Mutations in a nanobody designed against a HicA family toxin

The target is a bacterial type II toxin-antitoxin system HicA family toxin.

Target sequence: MKRIDLLKAIEKMGCVLIRHGGRHDWYQNPKTKVSQPVPRHREIKEPLARHIIKLLGNPDDDESTSKPR

Starting nanobody, numbered sequentially along the chain: QVQLVESGGGLVQPGGSLRLSCAASGFTSDYYAVNWYRQVPGQGLEWVTSIDDEGFSAYADSVKGRFTVSRDNPKSTVSLQMNSLKPEDTGVYYCMALDYDYDGEEHWGQGTQVTVSS

The predicted pose of the binder on its target:
């Protein structure tokens, strides 16, 4: 998966950039407060991209929840 | 084979401290992120903290200021220093490594029990 497509996917879920790191940009889902580093590589391995999307995604709740489960 | 082993759990009084360790082996490089999760019986996993290969970290609001994650890449060890522990911190703590270099997969430890009770 191209990095730009991964960023589009997580931004569609409402995730925002919270920090530039050395080799990573850190993203957070503001609904869950979960934060994960996203690699700066142009190409990201498909399993890695799927896990990042899963970790930053909303599990069962819609955007109205104030707490992750 | 990639293997993660947590240690350092135990019983502690409220206000006390514990230091958990996550020993990682079988990775081809230091290029993986480590997450700590915890689980109260009957509830889902709660994200606690993440740390990348360079030592940058982020924390859940519930633990920010009390917990510190750190990493020793030469020893392949990630530590979670837990201070000012509260009963609501009780649970099974898991480390998970997300491999950014080799397979892109999640690798989970078996968990270590932390109990905060008088």
């Amino acid at each position: 998966m191209k990095r730009i497509d991964l960023l589009k996917a997580i931004e569609k879920m409402g995730c925002v950039l919270i920090r530039h790191g050395g080799r990573h940009d850190w993203y957070q889902n503001p609904k869950t407060k979960v934060s994960q580093p996203v690699p700066r590589h142009r190409e990201i391995k498909e399993p890695l991209a799927r896990h990042i999307i899963k970790l930053l995604g909303n599990p069962d709740d819609d955007e109205s929840t104030s707490k992750p489960r | 084979q990639v293997q993660l082993v947590e240690s350092g759990g135990g019983l502690v009084q409220p206000g006390g401290s514990l230091r958990l360790s996550c020993a990682a082996s079988g990775f081809t490089s230091d290029y993986y992120a480590v997450n700590w999760y915890r689980q109260v019986p009957g509830q889902g996993l709660e994200w606690v903290t993440s740390i990348d290969d360079e030592g940058f970290s982020a924390y859940a609001d519930s633990v920010k200021g009390r917990f510190t994650v750190s990493r020793d890449n030469p020893k392949s060890t990630v530590s979670l220093q837990m201070n000012s522990l509260k009963p609501e911190d009780t649970g099974v703590y898991y480390c998970m490594a997300l491999d950014y270099d080799y397979d892109g997969e999640e690798h989970w430890g078996q968990g270590t029990q932390v109990t905060v009770s008088s």

All structures and outcomes below are computed from a structural model and have not been verified by measurement.

Trial 1. The mutation p.Phe56Tyr adds a hydroxyl to a ring in the binder's CDR2 that rests against Arg19, Gly21 and Trp26 of the target. The binder bearing it is predicted to stick to the target about as well as the baseline, the best design so far, which at this point is the starting nanobody. Tyrosine touches the same residues and forms no new hydrogen bond, so the hydroxyl appears to add nothing. Phe56 stays.

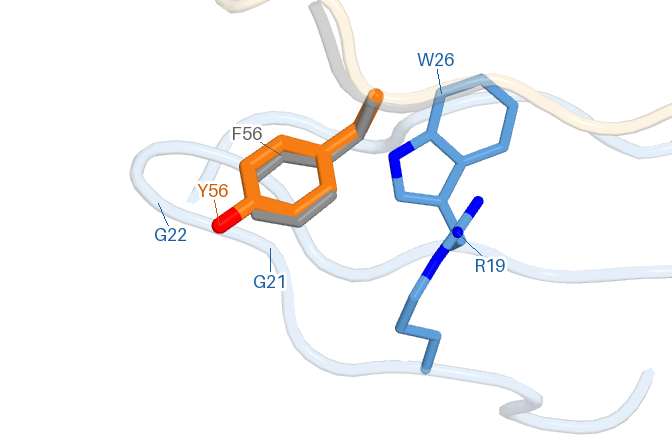
Position 56 in p.Phe56Tyr, with the old side chain in gray, the new one in orange and target Arg19, Gly21, Gly22 and Trp26 in blue. Dashes in these pictures mark polar contacts in a single prediction; the text counts only contacts that most of the models share.

Trial 2. In CDR3, p.Gly104Tyr places a large ring where glycine offers only a main-chain hydrogen bond to the backbone of target Leu48. Owing to this mutation, the modelled complex strengthens. The tyrosine gives up that bond and lies against target Lys45 and Leu48, while the binder's framework residues Leu45 and Trp108 reach target Lys67. Binder Tyr31 and Glu54 lose hydrogen bonds to target His41 and the Gly22 backbone, respectively. Covering the leucine and the hydrocarbon stem of Lys45 probably outweighs these losses. Tyr104 enters the baseline.

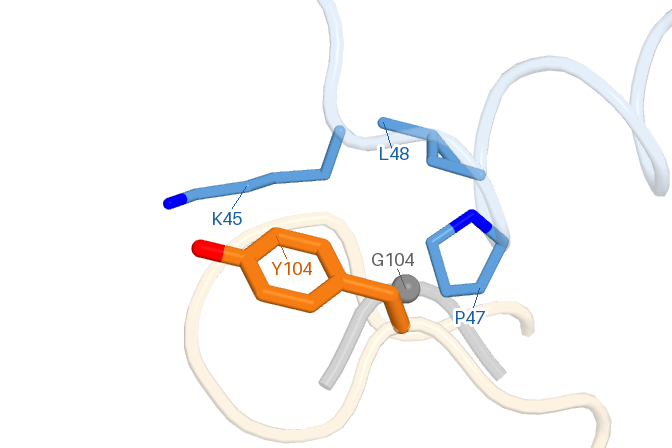
The site of p.Gly104Tyr beside target Lys45, Pro47 and Leu48.

Trial 3. The mutation p.Leu98Ile alters a CDR3 side chain that sits against Leu48 and His51 in a target helix. It would seem to leave predicted affinity lower. Isoleucine only grazes target Leu48, His51 and Leu55, although binder Glu54 regains its bond to the target's Gly22 backbone. The two isomers are similarly hydrophobic, but isoleucine branches closer to the main chain and probably fills this space less well. Leu98 is kept.

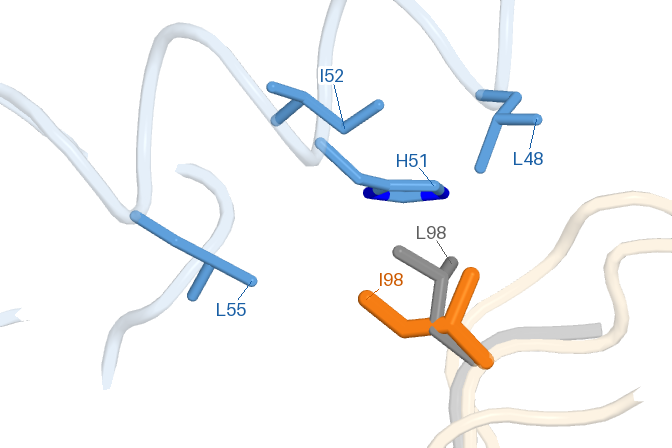
The site of p.Leu98Ile with target Leu48, His51, Ile52 and Leu55.

Trial 4. In CDR1, p.Tyr31Phe removes the hydroxyl from a residue that leans on target Arg23 and His24 and hydrogen-bonds to His24. When introduced into this binder, it is predicted to impair binding. Phe31 has no lasting contact with the target. The neighboring binder residue Tyr32 moves onto target His24 and Pro37, taking over contacts from binder Tyr100, and binder Leu98 leaves target Leu48. The hydroxyl likely anchors the ring and helps keep the surrounding loops in register. The baseline retains Tyr31.

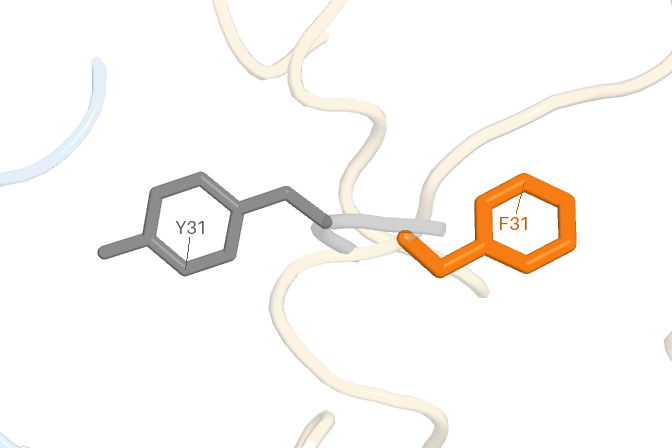
The site of p.Tyr31Phe, with the old binder laid onto the new pose and no target residue near enough to draw.

Trial 5. The mutation p.Tyr59Glu puts an acid in place of a CDR2 ring that only brushes target Lys33. Its predicted effect on target engagement is negligible relative to the baseline. Glutamate could in principle pair with that lysine, but it makes no persistent contact with the target. The position seems too peripheral for either side chain to matter much, and the mutation is not carried forward.

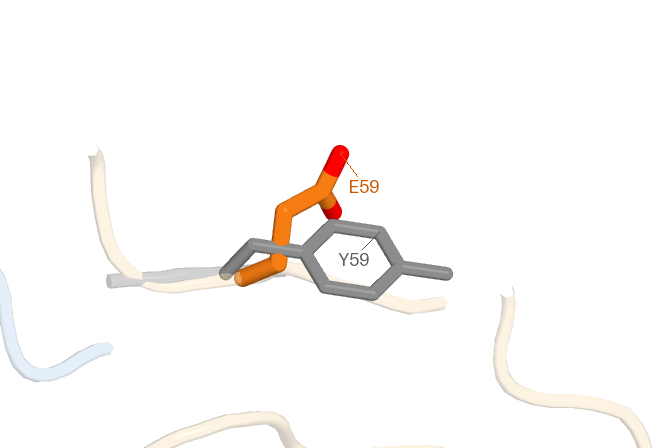
The site of p.Tyr59Glu, where no target residue lies close enough to be drawn.

Trial 6. Also in CDR2, p.Asp52Ser shortens and neutralizes a residue that hydrogen-bonds to target His24 and Trp26 and nestles against both of them and Pro37. In short, the prediction is much worse binding. Serine still touches Trp26 and Pro37 but forms neither hydrogen bond. Binder Tyr31 switches its bond from target His24 to His41, and binder Phe56 loses target Arg19. The carboxylate probably organizes this polar cluster in a way that a short hydroxyl side chain cannot. Asp52 remains.

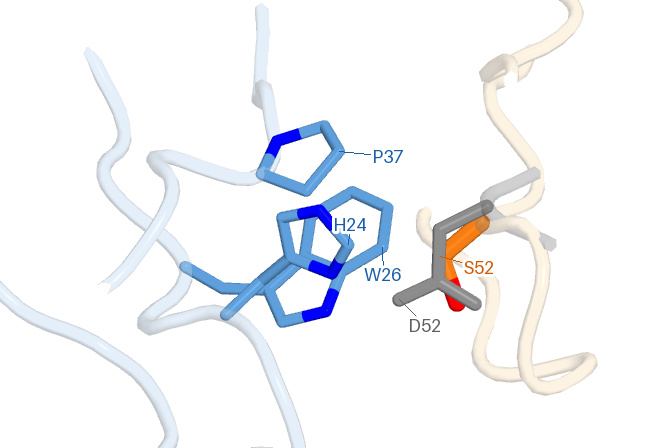
The site of p.Asp52Ser among target His24, Trp26 and Pro37.

Trial 7. The mutation p.Tyr104Arg exchanges the CDR3 ring lying on target Lys45 and Leu48 for a flexible, positively charged chain. The binder bearing it is expected to stick to the target far worse than the baseline. The model finds no reliable arrangement for this complex, so its contacts cannot explain the result. A positive charge beside a lysine and a hydrophobic patch is a plausible cause, but only a conjecture. Tyr104 stays.

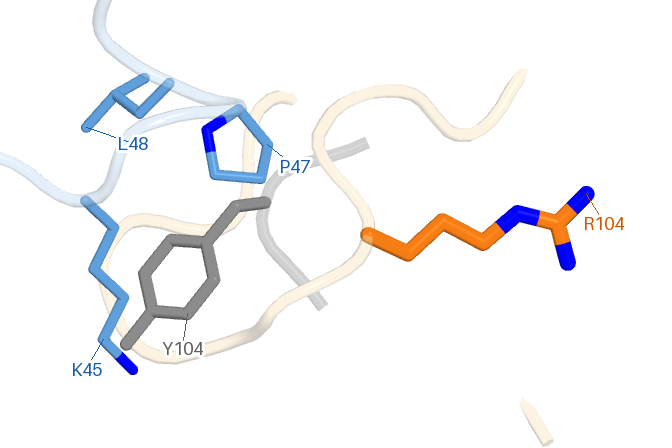
The site of p.Tyr104Arg near target Lys45, Pro47 and Leu48.

Trial 8. With p.Tyr100Ser, CDR3 loses a ring that contacts target His24, Pro37, Pro39 and Leu48 and hydrogen-bonds to the Pro37 backbone. Owing to this mutation, the predicted complex weakens greatly. The binder shifts on the target, leaving serine against His24 with a main-chain hydrogen bond to His41. Binder Tyr31 lets go of target His24, and new contacts, such as binder Tyr37 with target Leu55, do not compensate. Tyr100 likely holds the pose by bridging the target's strand residues and its helix, a span too wide for serine. It is retained.

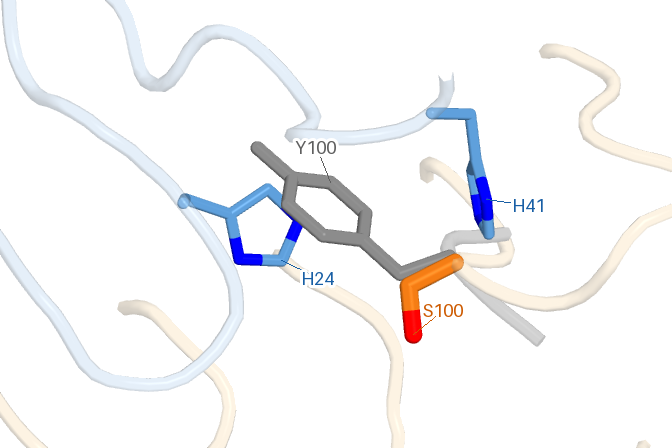
The site of p.Tyr100Ser with target His24 and His41, the old binder laid onto the new pose.

Trial 9. The mutation p.Phe56Ser replaces the CDR2 ring resting on target Arg19, Gly21 and Trp26 with a small polar side chain. It would seem to leave predicted affinity higher. Serine stays in touch with Trp26 and hydrogen-bonds to both Arg19 and Trp26. Meanwhile, binder Asp52 gives up its own bond to Trp26, and binder Tyr100 no longer presses against target Pro37. Since tyrosine brought no gain here, the benefit probably comes from holding a hydroxyl close to the main chain, where it can meet these partners. Ser56 joins Tyr104 in the baseline.

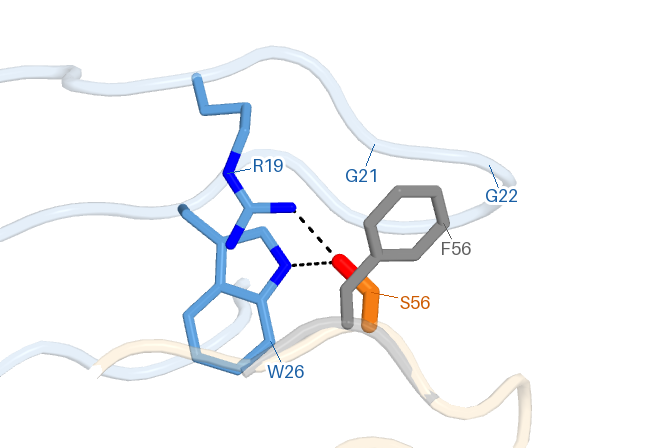
The site of p.Phe56Ser with target Arg19, Gly21, Gly22 and Trp26.

Trial 10. The mutation p.Tyr104Phe strips the hydroxyl from a residue that, in the current baseline, covers target Lys45, Pro47 and Leu48 and bonds through its main chain to His51. When introduced into this binder, it impairs modelled binding. Phenylalanine keeps Lys45 and Leu48 but loses Pro47 and the His51 bond. Farther away, binder Asp52 parts from target His24, while binder Tyr31 and Glu54 pick up hydrogen bonds. The tyrosine hydroxyl has no evident bonding partner, so its role is uncertain, though it may help seat the ring. Tyr104 is kept.

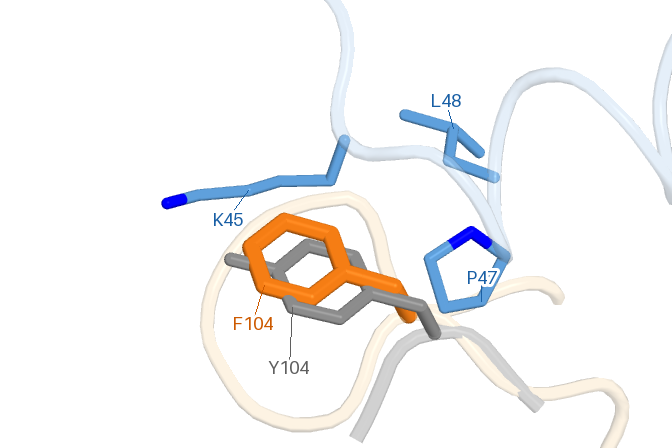
The site of p.Tyr104Phe alongside target Lys45, Pro47 and Leu48.

Trial 11. Next, p.Tyr104Gly restores the original glycine, removing the ring that spans target Lys45, Pro47 and Leu48 while leaving Ser56 in place. The predicted effect on target engagement is a large reduction relative to the baseline. Glycine recovers its main-chain bond to the Leu48 backbone but makes none of the tyrosine's contacts. This suggests that covering the patch is worth more than that bond, whether position 56 holds phenylalanine or serine. The reversion is discarded.

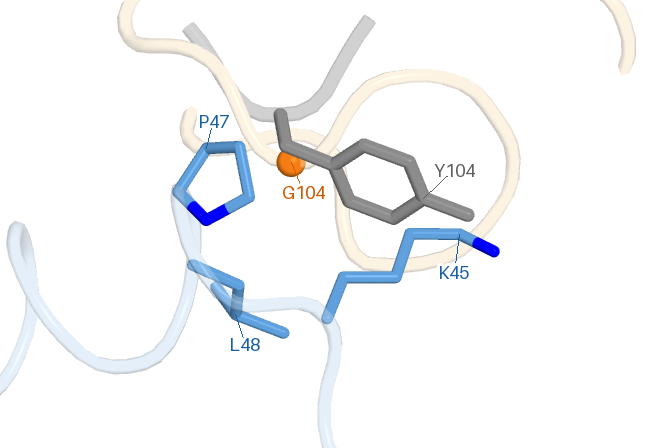
The site of p.Tyr104Gly facing target Lys45, Pro47 and Leu48.

Trial 12. The mutation p.Glu105Trp puts a bulky ring in place of a CDR3 acid that hydrogen-bonds to target His51. The likely result, in brief, is far worse binding. No trustworthy pose emerges, so there are no new contacts to interpret. Loss of the histidine bond, crowding beside binder Tyr104 or removal of a negative charge could each contribute, and this trial cannot separate them. Glu105 stays.

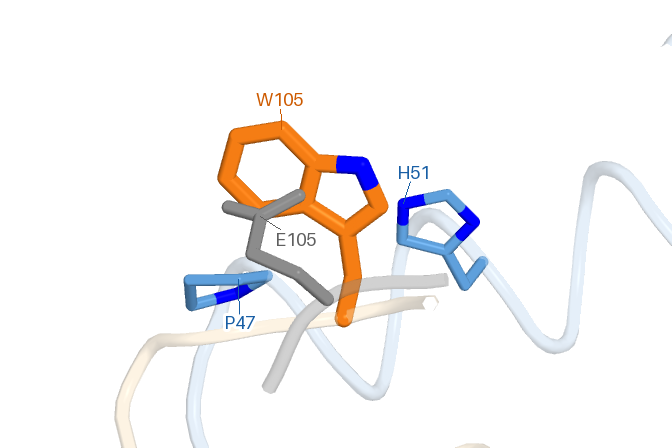
The site of p.Glu105Trp with target Pro47 and His51.

Trial 13. In CDR1, p.Tyr31Trp enlarges the ring that lies against target Arg23 and His24 and hydrogen-bonds to His24. The binder bearing it is predicted to hold the target far less well than the baseline. Like phenylalanine, tryptophan fails to settle on the target, and binder Tyr32 moves onto target His24 and Pro37. Binder Tyr100 loses target Pro39 and its bond to the Pro37 backbone, and binder Leu98 again leaves target Leu48. An aromatic ring alone seems insufficient here, as the site probably needs tyrosine's shape and hydroxyl together. Tyr31 is retained.

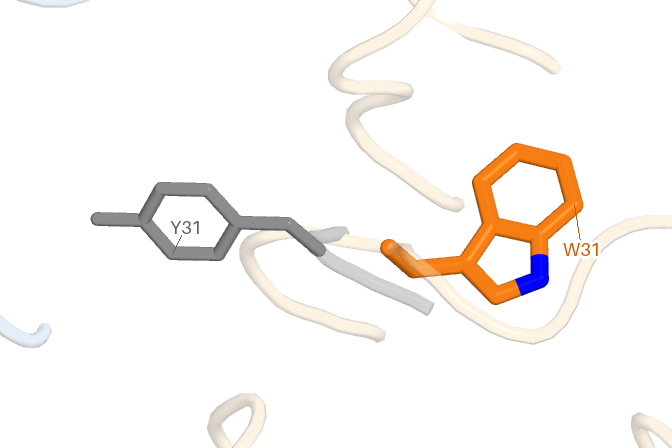
The site of p.Tyr31Trp, with the old binder superposed on the new pose and no target residue within drawing range.

Trial 14. The mutation p.Tyr104Arg returns, now in the baseline containing Ser56, where the tyrosine contacts target Lys45, Pro47, Leu48 and His51. Owing to the mutation, the computed complex weakens sharply. This time a pose is available, and arginine does little more than skim Pro47. Hydrogen bonds also disappear between binder Tyr31 and target His24, binder Tyr100 and the target's Pro37 backbone, and binder Glu105 and target His51. A mobile, charged chain appears unable to replace the flat ring, and the disturbance spreads across the interface. The baseline is unchanged.

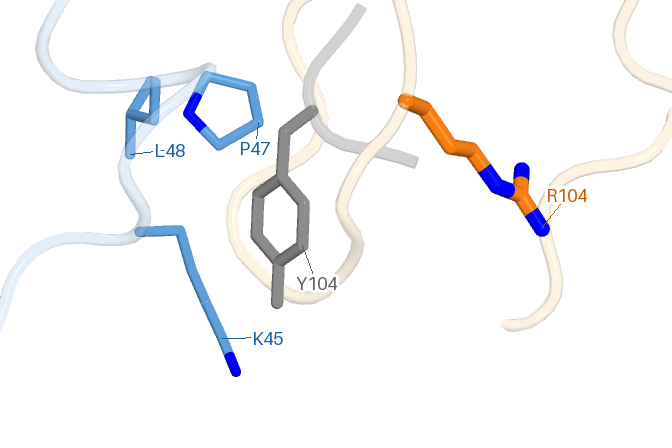
The site of p.Tyr104Arg in the Ser56 binder, with target Lys45, Pro47 and Leu48.

Trial 15. In CDR2, p.Ala58Asn substitutes a polar amide for a methyl group that touches target Trp26. It would seem that this leaves the expected affinity lower. Asparagine keeps the Trp26 contact, reaches target Ser35 and hydrogen-bonds to target Arg19, so the contacts alone do not explain the decline. Stripping water from an amide in a close space may cost more than the new bond repays. Ala58 remains.

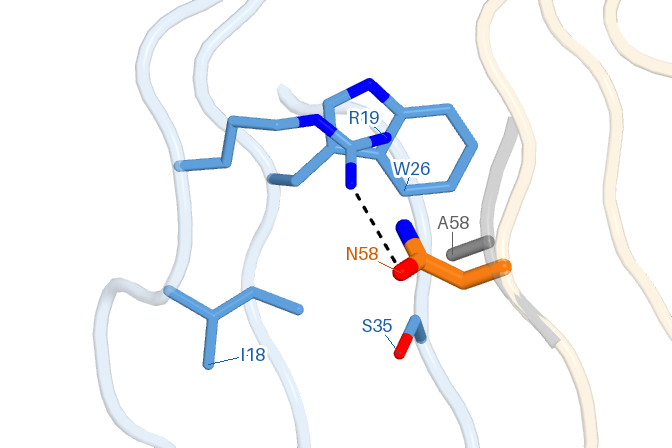
The site of p.Ala58Asn among target Ile18, Arg19, Trp26 and Ser35.

Trial 16. The mutation p.Asp53Asn removes the charge, with little change of shape, from a CDR2 residue that forms a salt bridge with target Arg23. When introduced into this binder, it is predicted to weaken binding. The salt bridge is gone, and asparagine has only a glancing contact with target His24. Because the two side chains are so alike in size, the negative charge is probably what matters. Asp53 is kept.

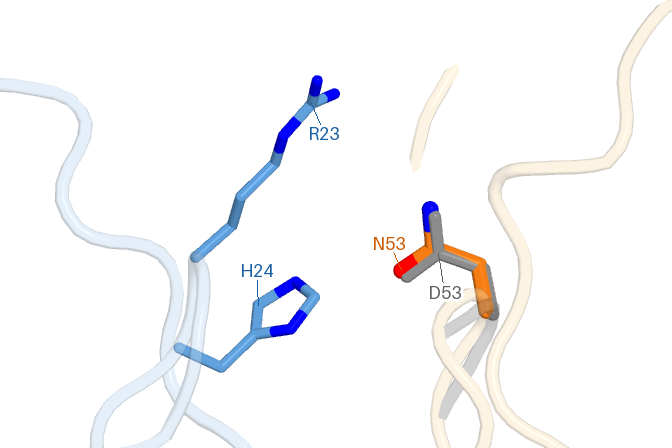
The site of p.Asp53Asn beside target Arg23 and His24.

Trial 17. The mutation p.Tyr104Val sets a short, branched hydrophobic group in place of the ring on target Lys45, Pro47 and Leu48, whose main chain bonds to His51. Its predicted effect on target engagement is a steep fall from the baseline. Valine touches Pro47 and Leu48 but misses Lys45, and both it and binder Glu105 lack their bonds to His51. Binder Tyr31 trades its contact with target Arg23 for a bond to His41, and the main chain of binder Asp101 bonds to target Lys45. Hydrophobicity alone seems inadequate, since a ring does better and tyrosine does best of the residues tried. Tyr104 stays.

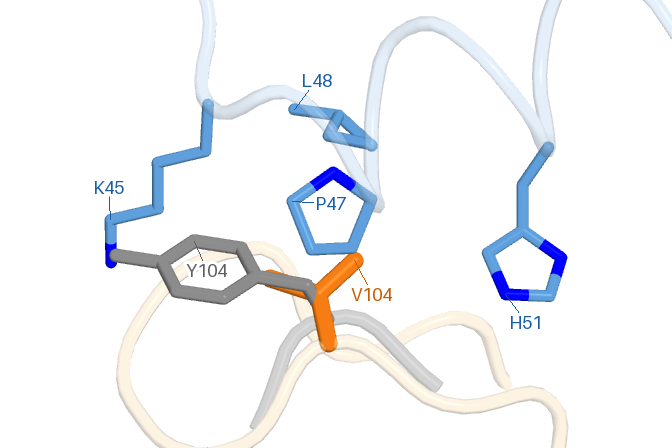
The site of p.Tyr104Val with target Lys45, Pro47, Leu48 and His51.

The best design overall is the baseline from trial 9, which carries p.Phe56Ser and p.Gly104Tyr. It is predicted to bind far better than the starting nanobody, with moderate confidence in the modelled interface.

Final sequence: QVQLVESGGGLVQPGGSLRLSCAASGFTSDYYAVNWYRQVPGQGLEWVTSIDDEGSSAYADSVKGRFTVSRDNPKSTVSLQMNSLKPEDTGVYYCMALDYDYDYEEHWGQGTQVTVSS

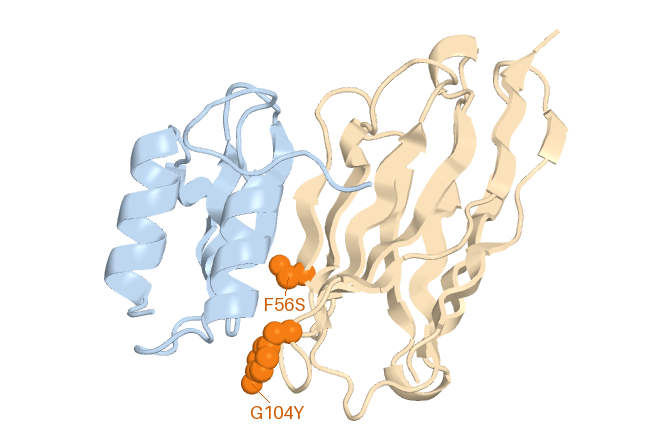
The whole final complex, with the target in pale blue, the binder in pale orange and the side chains that differ from the start as orange spheres.

Against the target's Arg19, Arg23, His24 and Trp26, the predictions favor precisely placed polar groups. The binder does best with Tyr31 and Asp52 bonding to His24, an acid at position 53 pairing with Arg23, and a small serine at position 56 bonding to Arg19 and Trp26. Alanine is preferred to asparagine at position 58, while position 59 appears to matter little.

Around the target's Pro39, Lys45, Pro47, Leu48 and His51, the predictions favor well-fitted rings and hydrophobic surface, supplied by binder Tyr100, Tyr104 and Leu98, with Glu105 as a polar partner for His51. Binder Trp47 against target Lys33, Val34 and Ser35, and binder Glu106 paired with target Lys54, also form part of the modelled interface, though no trial tests them.

The predictions argue against shrinking binder positions 52, 100 or 104, placing arginine at 104 or tryptophan at 31 or 105, and neutralizing 53. They also disfavor the seemingly mild exchanges of tyrosine for phenylalanine at 31 and 104 and of leucine for isoleucine at 98, where the exact shape and polarity of the side chain appear to count.